Target, threonylcarbamoyl-AMP synthase from Gammaproteobacteria: MGNLELNTAIDFLNQGKLVAYPTEAVWGIGCDPFNQSAVRKILAIKQRPAKKGLILVAADISQISDLVSSLTLAQLELLNSTWPGPTTWLIPDERDLYPAWVKGEHASIAIRVSAHPLIQSLCERFGRPIVSTSANASGQTEIRSQSMVEQQFADNIDYILPGHIGEQRSPSQIRDLISGDILR

Starting binder, a 125-residue nanobody (VHH): EVQLVESGGGVVQPGGSLRLSCAASGFTFSKSAMSWVRQAPGKGPEWVSSISSKRDFTLYADSVKGRFTISRDNSKNTLYLQMNSLRPEDTALYYCARDKKGRFIPKDLEDALHSSQGTLVTVSS

Here is the predicted structure of the unmutated complex.
């Protein structure tokens, strides 16, 4: 993956535009989570109610340092036992560091520190977490190839970052940090 | 070949200070989170502190918080640990470490013990 493609993706993210990119298991769609118009476009493409919220992906824990700084060491060790990796954690956002249009009706933010090298580079270059949701409409099969993303989303997505999905066979596990419950 | 060389240990009295250094080579230091791990005589290894690759996030074990400061100089591929208000229980062999899988807190602390010789800190009255 060359610097030109990553820089192009970053330019689109900074303009509040949508980028498709490969993830650990499937192709995903992302945007700047702090750009409400971009998030609304993703929700419209997905036919997803805003109340359900969206997942964020980060390159490393330092990108969410303000969120995790109030956690106990035991809670941080729990996150660390799965990150970087394919686990999404619901972390309380008591100080409202993340926008309501990302969290939906929830008080927690859903976030993952990814082990996928392309996602790490994308988030590192962007400088903060990016929205991550599967590249498919609600109720449709997840997309596992770049050509299918191009076929189905050419009119809805501003840039498709070239690459290959990772080795995971299913989407990330979702766990609640407070209860410990596995939700997915 | 990855090499981590610790230095700066010594004998100090309780309440004293020391600054440890770790010279790193054989990997991209500026893109790696780094940690200090210590092993006291007769005990298993204990994680002490970690710092992110860009120096903007640090974490400390409760036993050292407020007394120790981790830092790094990416231009010199060097990790540091400033240790103030030293106590006898800080006596240990100190190792710098990175996690093979990129975890911020290393999971297998025993890897640090096999990766380098460490530097000995002795705090005695």
């Amino acid at each position: 993956m060359g610097n030109l493609e990553l820089n192009t993706a970053i330019d689109f993210l900074n303009q509040g535009k949508l980028v498709a990119y490969p993830t650990e298991a499937v192709w995903g769609i992302g945007c700047d989570p702090f750009n409400q118009s971009a998030v609304r476009k993703i929700l419209a493409i997905k036919q997803r109610p805003a109340k359900k919220g969206l997942i964020l992906v980060a390159a490393d824990i330092s990108q969410i340092s303000d969120l995790v700084s109030s956690l106990t060491l035991a809670q941080l060790e729990l996150l660390n036992s799965t990150w970087p990796g394919p686990t999404t954690w619901l972390i309380p956002d008591e100080r409202d560091l993340y926008p309501a249009w990302v969290k939906g009706e929830h008080a927690s933010i859903a976030i993952r520190v990814s082990a996928h090298p392309l996602i790490q580079s994308l988030c590192e270059r962007f400088g903060r977490p990016i929205v991550s949701t599967s590249a498919n409409a609600s109720g449709q099969t997840e997309i596992r190839s770049q050509s299918m993303v191009e076929q189905q989303f050419a009119d809805n997505i501003d840039y498709i970052l070239p690459g290959h999905i990772g080795e995971q066979r299913s989407p990330s596990q979702i766990r609640d940090l407070i209860s410990g419950d596995i939700l997915r | 070949e990855v090499q981590l060389v610790e230095s700066g240990g010594g004998v100090v009295q309780p309440g004293g200070s020391l600054r440890l250094s770790c010279a790193a080579s054989g990997f991209t230091f500026s893109k790696s989170a780094m940690s200090w791990v210590r092993q006291a005589p007769g005990k298993g290894p204990e994680w002490v502190s970690s710092i992110s690759s860009k120096r903007d996030f640090t974490l400390y074990a409760d036993s050292v918080k407020g007394r120790f400061t981790i830092s790094r100089d990416n231009s010199k591929n060097t990790l540091y640990l400033q240790m103030n208000s030293l106590r006898p229980e800080d006596t240990a062999l100190y190792y710098c470490a990175r996690d093979k899988k990129g975890r911020f807190i290393p999971k297998d602390l025993e890897d640090a013990l096999h990766s380098s010789q460490g530097t000995l800190v002795t705090v005695s009255s």

The site was a largely helical surface of the target, mixing aliphatic and small polar side chains. In the starting complex, binder Phe57 lay against target Ile61, Ser62, Ser65 and Val68. Binder Trp47 and Leu59 met target Leu73, with Leu59 also reaching target Leu76. Binder Phe104 rested on target Ile61, and both it and Ile105 formed backbone hydrogen bonds to target Asn80. Numbering is sequential along each chain and follows no antibody scheme. All structures and outcomes were computed, not measured.

## Mutant 1: Phe57 and Gly102

Tyrosine in place of Phe57, together with aspartate in place of Gly102, likely disfavored complex formation relative to the starting sequence. Phe57 had covered the target patch from Ile61 to Val68, while Gly102 had only grazed target Pro84. The mutant could not be placed reliably on the target. Both mutations added polarity, but their effects could not be separated, and neither was kept.

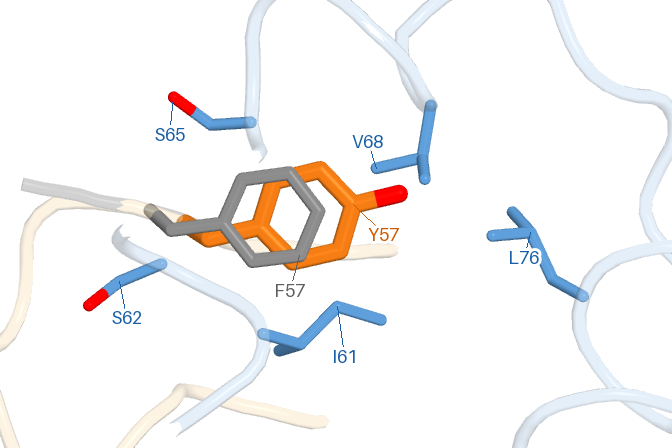
Tyrosine (orange) in place of binder Phe57 (gray), with target Ile61, Ser62, Ser65, Val68 and Leu76 (blue). Dashes in these pictures mark polar contacts in a single prediction; only those that persist from model to model count as bonds in the text.

## Mutant 2: Lys107

With leucine in place of Lys107, the binder was predicted to bind the target better. The lysine had made no consistent contact, and the leucine only brushed target Asn80. An uncharged side chain may have suited the edge of the interface, although so faint a contact explained little. This mutant became the parent sequence, the basis for further mutations.

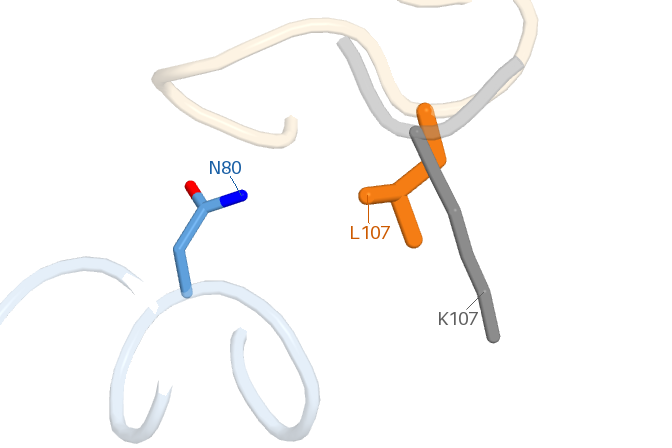
Leucine in place of binder Lys107, with target Asn80.

## Mutant 3: Phe57

The modelled interface with methionine in place of Phe57 was worse than that of the parent sequence. Methionine retained the ring's contacts with target Ile61, Ser65 and Val68 and added Ser62, so lost contacts did not account for the result. Ordering a flexible chain may have cost more than seating a rigid ring in this background. Phe57 was retained.

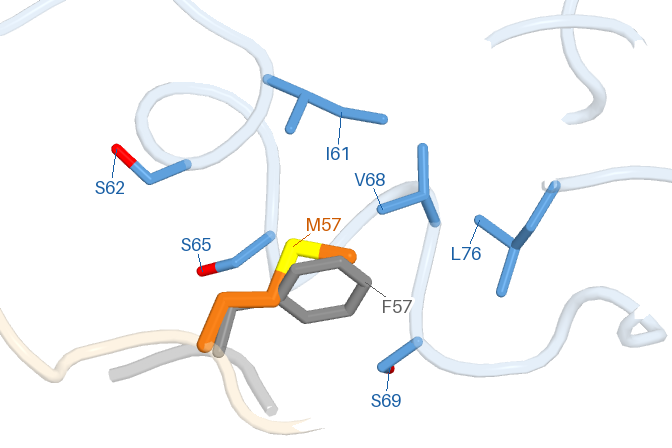
Methionine in place of binder Phe57, with target Ile61, Ser62, Ser65, Val68, Ser69 and Leu76.

## Mutant 4: Phe104

Benchmarked against the parent sequence, the mutant with isoleucine in place of Phe104 ranked about equally for predicted binding. Isoleucine preserved both the packing against target Ile61 and the backbone hydrogen bond to target Asn80, although binder Leu59 lost contact with target Leu76. An aromatic ring thus appeared dispensable at position 104. The mutation was not adopted.

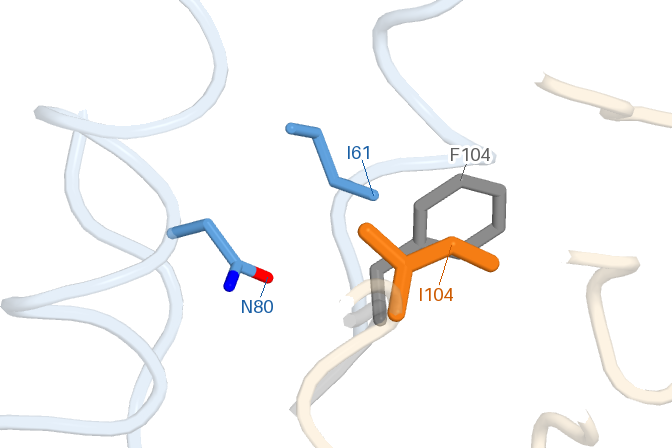
Isoleucine in place of binder Phe104, with target Ile61 and Asn80.

## Mutant 5: Leu59

Threonine in place of Leu59 likely left complex formation about unchanged. The smaller, more polar threonine still lay against target Leu76, and binder Asp56 gained a hydrogen bond to target Ser65. Position 59 therefore seemed not to require the full bulk of leucine. The parent sequence stayed as it was.

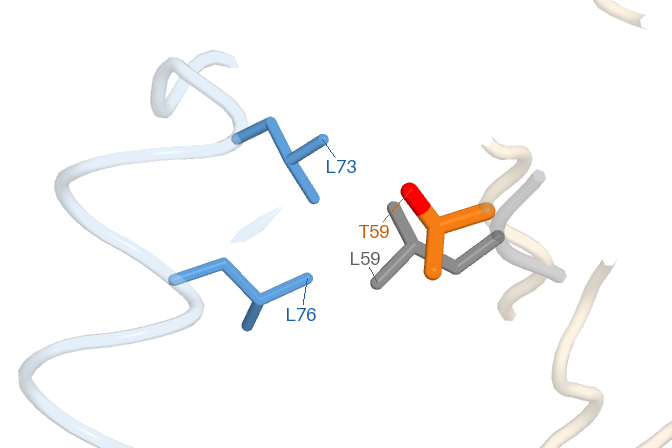
Threonine in place of binder Leu59, with target Leu73 and Leu76.

## Mutant 6: Phe57

With tyrosine in place of Phe57 as the only mutation, the binder was predicted to bind far worse than the parent sequence. Phenylalanine had contacted target Ile61, Ser65 and Val68, whereas tyrosine gave no dependable binding geometry. The two differ only by a hydroxyl group, which may have lacked room or a hydrogen-bonding partner in this partly nonpolar patch. The mutation was discarded.

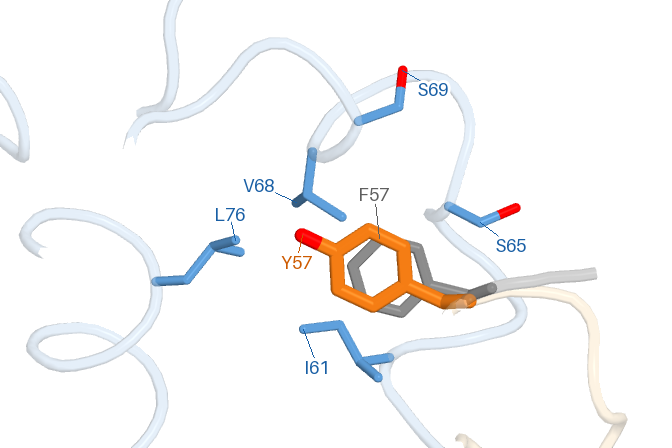
Tyrosine in place of binder Phe57, with target Ile61, Ser65, Val68, Ser69 and Leu76.

## Mutant 7: Lys101

Leucine in place of Lys101 gave a computed interface worse than that of the parent sequence. The lysine had made only marginal contact with target Pro84, yet without it the binder's position became uncertain. The contacts did not explain this, and the exchange that had helped at position 107 did not transfer. Lys101 was kept.

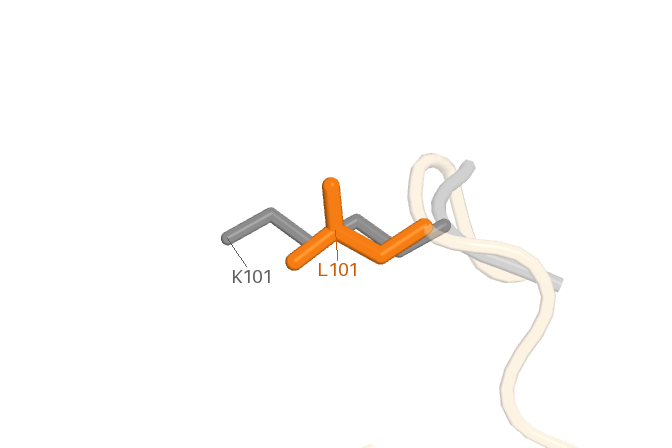
Leucine in place of binder Lys101, with no target residue near enough to be drawn.

## Mutant 8: Phe57 and Phe104

The binder with valine in place of Phe57 and threonine in place of Phe104 was a far weaker predicted hit than the parent sequence. Both rings had rested on target Ile61, and no reliable complex emerged without them. Shrinking both may have removed too much nonpolar cover from that residue, though neither mutation was tested alone. The pair was dropped.

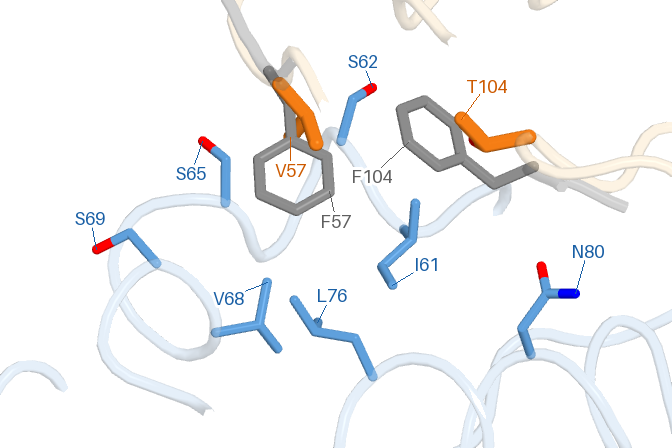
Valine in place of binder Phe57 and threonine in place of Phe104, overlaid on the parent pose, with target residues including Ile61, Val68 and Asn80.

## Mutant 9: Leu107

Tryptophan in place of Leu107 was predicted to disfavor complex formation strongly. Leucine had sat just within reach of target Asn80, while the tryptophan mutant had no well-defined placement. Since leucine had outperformed lysine, the position may have favored a nonpolar side chain of moderate size, with the indole too bulky. Leu107 remained.

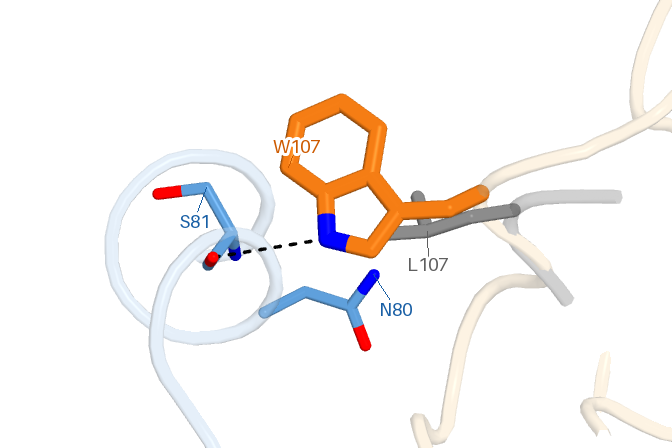
Tryptophan in place of binder Leu107, with target Asn80 and Ser81.

## Mutant 10: Leu59 and Gly102

With tryptophan in place of Leu59 and isoleucine in place of Gly102, the binder was expected to bind far worse than the parent sequence. Leu59 had contacted target Leu76, and Gly102 had skimmed target Pro84. The new contacts could not be assigned with confidence. Crowding at either position, or loss of glycine's backbone freedom, was a plausible cause. Neither mutation was kept.

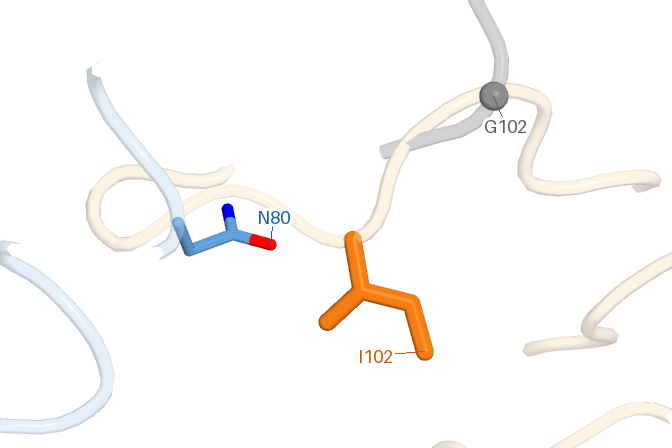
Isoleucine in place of binder Gly102, overlaid on the parent pose, with target Asn80.

## Mutant 11: Lys54 and Asp56

The modelled interface with arginine in place of Lys54 and asparagine in place of Asp56 was far better than that of the parent sequence. Lys54 had lacked a stable contact, and Asp56 had scarcely reached target Ser62. Both new side chains packed against that serine, and Asn56 formed hydrogen bonds to its backbone and to target Ser65. Unlike a carboxylate, an amide can donate hydrogen bonds as well as accept them, which probably suited these neutral polar groups. This comparison did not divide the credit, and both mutations entered the parent sequence.

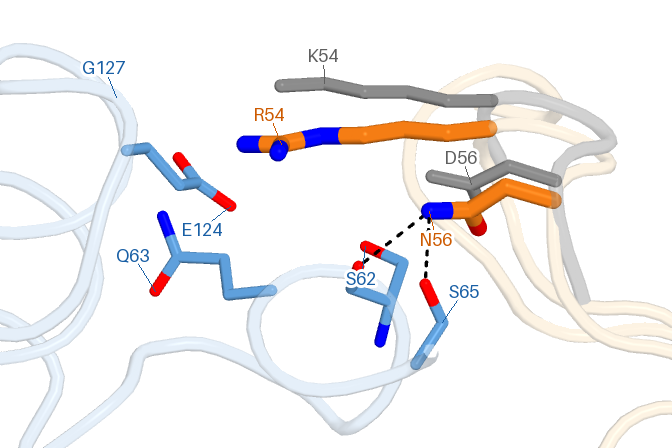
Arginine in place of binder Lys54 and asparagine in place of Asp56, with target Ser62, Gln63, Ser65, Glu124 and Gly127.

## Mutant 12: Asn56 and Gly102

Against the new parent sequence, the mutant with aspartate in place of Asn56 and asparagine in place of Gly102 ranked far lower for predicted binding. Position 56 lost its hydrogen bonds to target Ser62 and Ser65. Asn102, like glycine, only grazed target Pro84, and binder Arg103 gained packing against target Asn80. The lost bonds were a likely cause, although Asn102 may have contributed. The mutant was set aside.

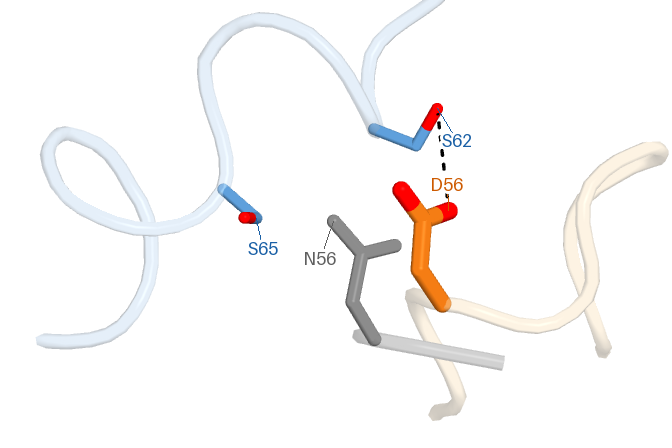
Aspartate in place of binder Asn56, with target Ser62 and Ser65.

## Mutant 13: Arg54 and Ile105

The binder with threonine in place of Arg54 and arginine in place of Ile105 was a far weaker predicted hit than the parent sequence. Thr54 exchanged packing against target Ser62 for a hydrogen bond. Arg105 preserved the contacts with target Asn80 and added packing and a salt bridge with target Glu77. These apparent gains did not explain the outcome, though exposed polar pairs often repay little of the cost of shedding water. Both mutations were rejected.

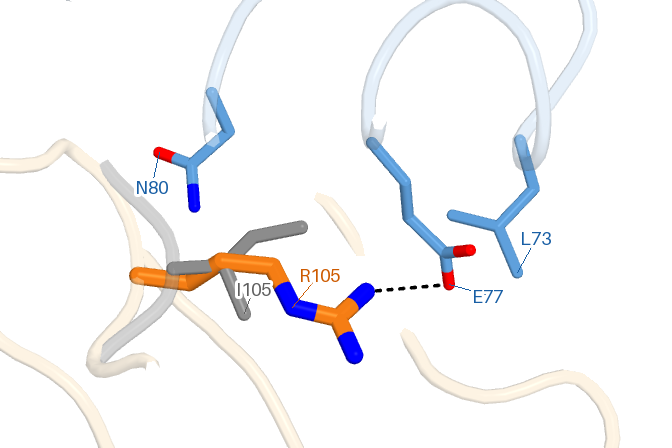
Arginine in place of binder Ile105, with target Leu73, Glu77 and Asn80.

## Mutant 14: Phe57 and Phe104

Methionine in place of Phe57, combined with isoleucine in place of Phe104, likely favored complex formation. Met57 kept target Ile61, Ser65 and Val68, gained Ser62 and gave up Leu76, while Ile104 maintained the contacts with target Ile61 and Asn80. Elsewhere, binder Arg103 gained packing against target Asn80, and binder Leu59 lost contact with target Leu73 and Leu76.

Singly, in an earlier parent, Met57 had been unfavorable and Ile104 neutral. The two may have fitted together around target Ile61, or the intervening mutations at positions 54 and 56 may have altered what position 57 preferred. Both were carried forward.

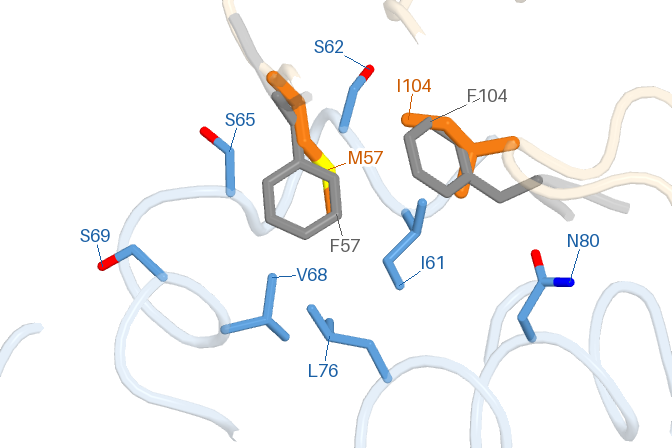
Methionine in place of binder Phe57 and isoleucine in place of Phe104, with target residues including Ile61, Ser62, Ser65, Val68 and Asn80.

## Mutant 15: Asn56

With aspartate in place of Asn56 as the sole mutation, the binder was predicted to bind worse than the parent sequence. The hydrogen bonds to target Ser62 and Ser65 gave way to glancing contacts, and binder Met57 no longer reached target Val68. This comparison isolated position 56 and supported a contribution from the neutral amide itself. Asn56 was retained.

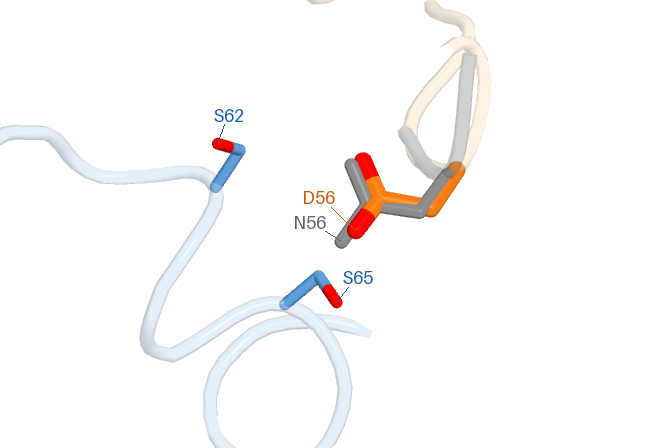
Aspartate in place of binder Asn56, with target Ser62 and Ser65.

## Mutant 16: Lys31 and Arg103

The computed interface with arginine in place of Lys31 and serine in place of Arg103 was far worse than that of the parent sequence. Lys31 had hardly touched target Glu124, whereas Arg103 had lain against target Asn80 and hydrogen-bonded to the backbone of target Trp83. The mutant yielded no trustworthy arrangement. Loss of the long Arg103 side chain seemed the likelier cause, but it was not isolated. Neither mutation was kept.

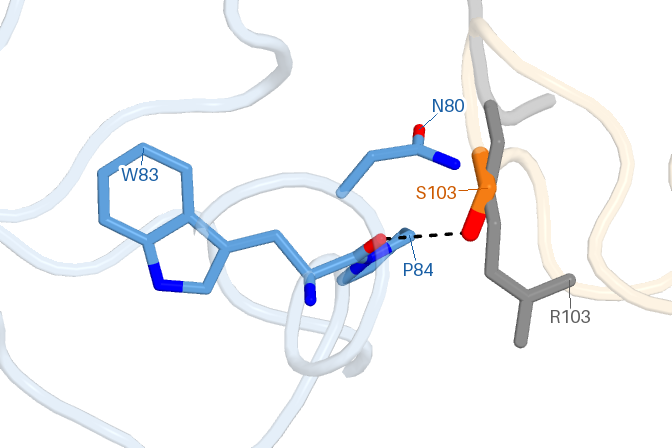
Serine in place of binder Arg103, with target Asn80, Trp83 and Pro84.

## Final design and target preferences

The best design was mutant 14: EVQLVESGGGVVQPGGSLRLSCAASGFTFSKSAMSWVRQAPGKGPEWVSSISSRRNMTLYADSVKGRFTISRDNSKNTLYLQMNSLRPEDTALYYCARDKKGRIIPLDLEDALHSSQGTLVTVSS

It differed from the start by Arg54, Asn56, Met57, Ile104 and Leu107. Its predicted binding was far better, and its interface was modelled with confidence.

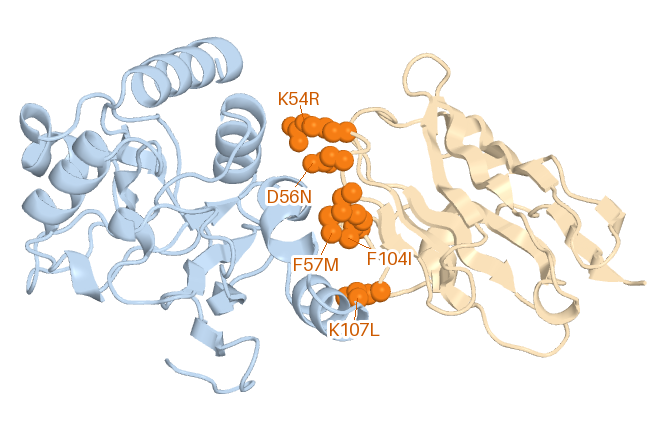
The final complex, with the target in pale blue, the binder in pale orange and side chains that differ from the start as orange spheres.

The predictions favored a binder that engaged two parts of this target. Around target Ile61 to Val68, they favored a neutral amide at binder position 56, hydrogen-bonded to the target's Ser62 backbone and Ser65, and sizeable nonpolar side chains at positions 57 and 104. Methionine with isoleucine did best there, in the presence of Arg54 and Asn56. The separate value of Arg54 was not established.

Around target Asn80 to Pro84, the favored design made backbone hydrogen bonds from binder positions 104 and 105 to target Asn80. It kept isoleucine at 105, a long arginine at 103 reaching the target's Trp83 backbone, lysine at 101 against target Pro84, and a medium-sized leucine at 107 against target Ser81. Binder Trp47, never varied, covered target Leu73, while position 59 tolerated threonine.

The predictions argued against aspartate at 56, tyrosine at 57, leucine at 101 and tryptophan at 107. Shrinking 57 and 104 together was also unfavorable, as was every mutant that replaced Gly102, though each carried a second mutation. Added contacts, even a salt bridge, did not by themselves ensure better predicted binding.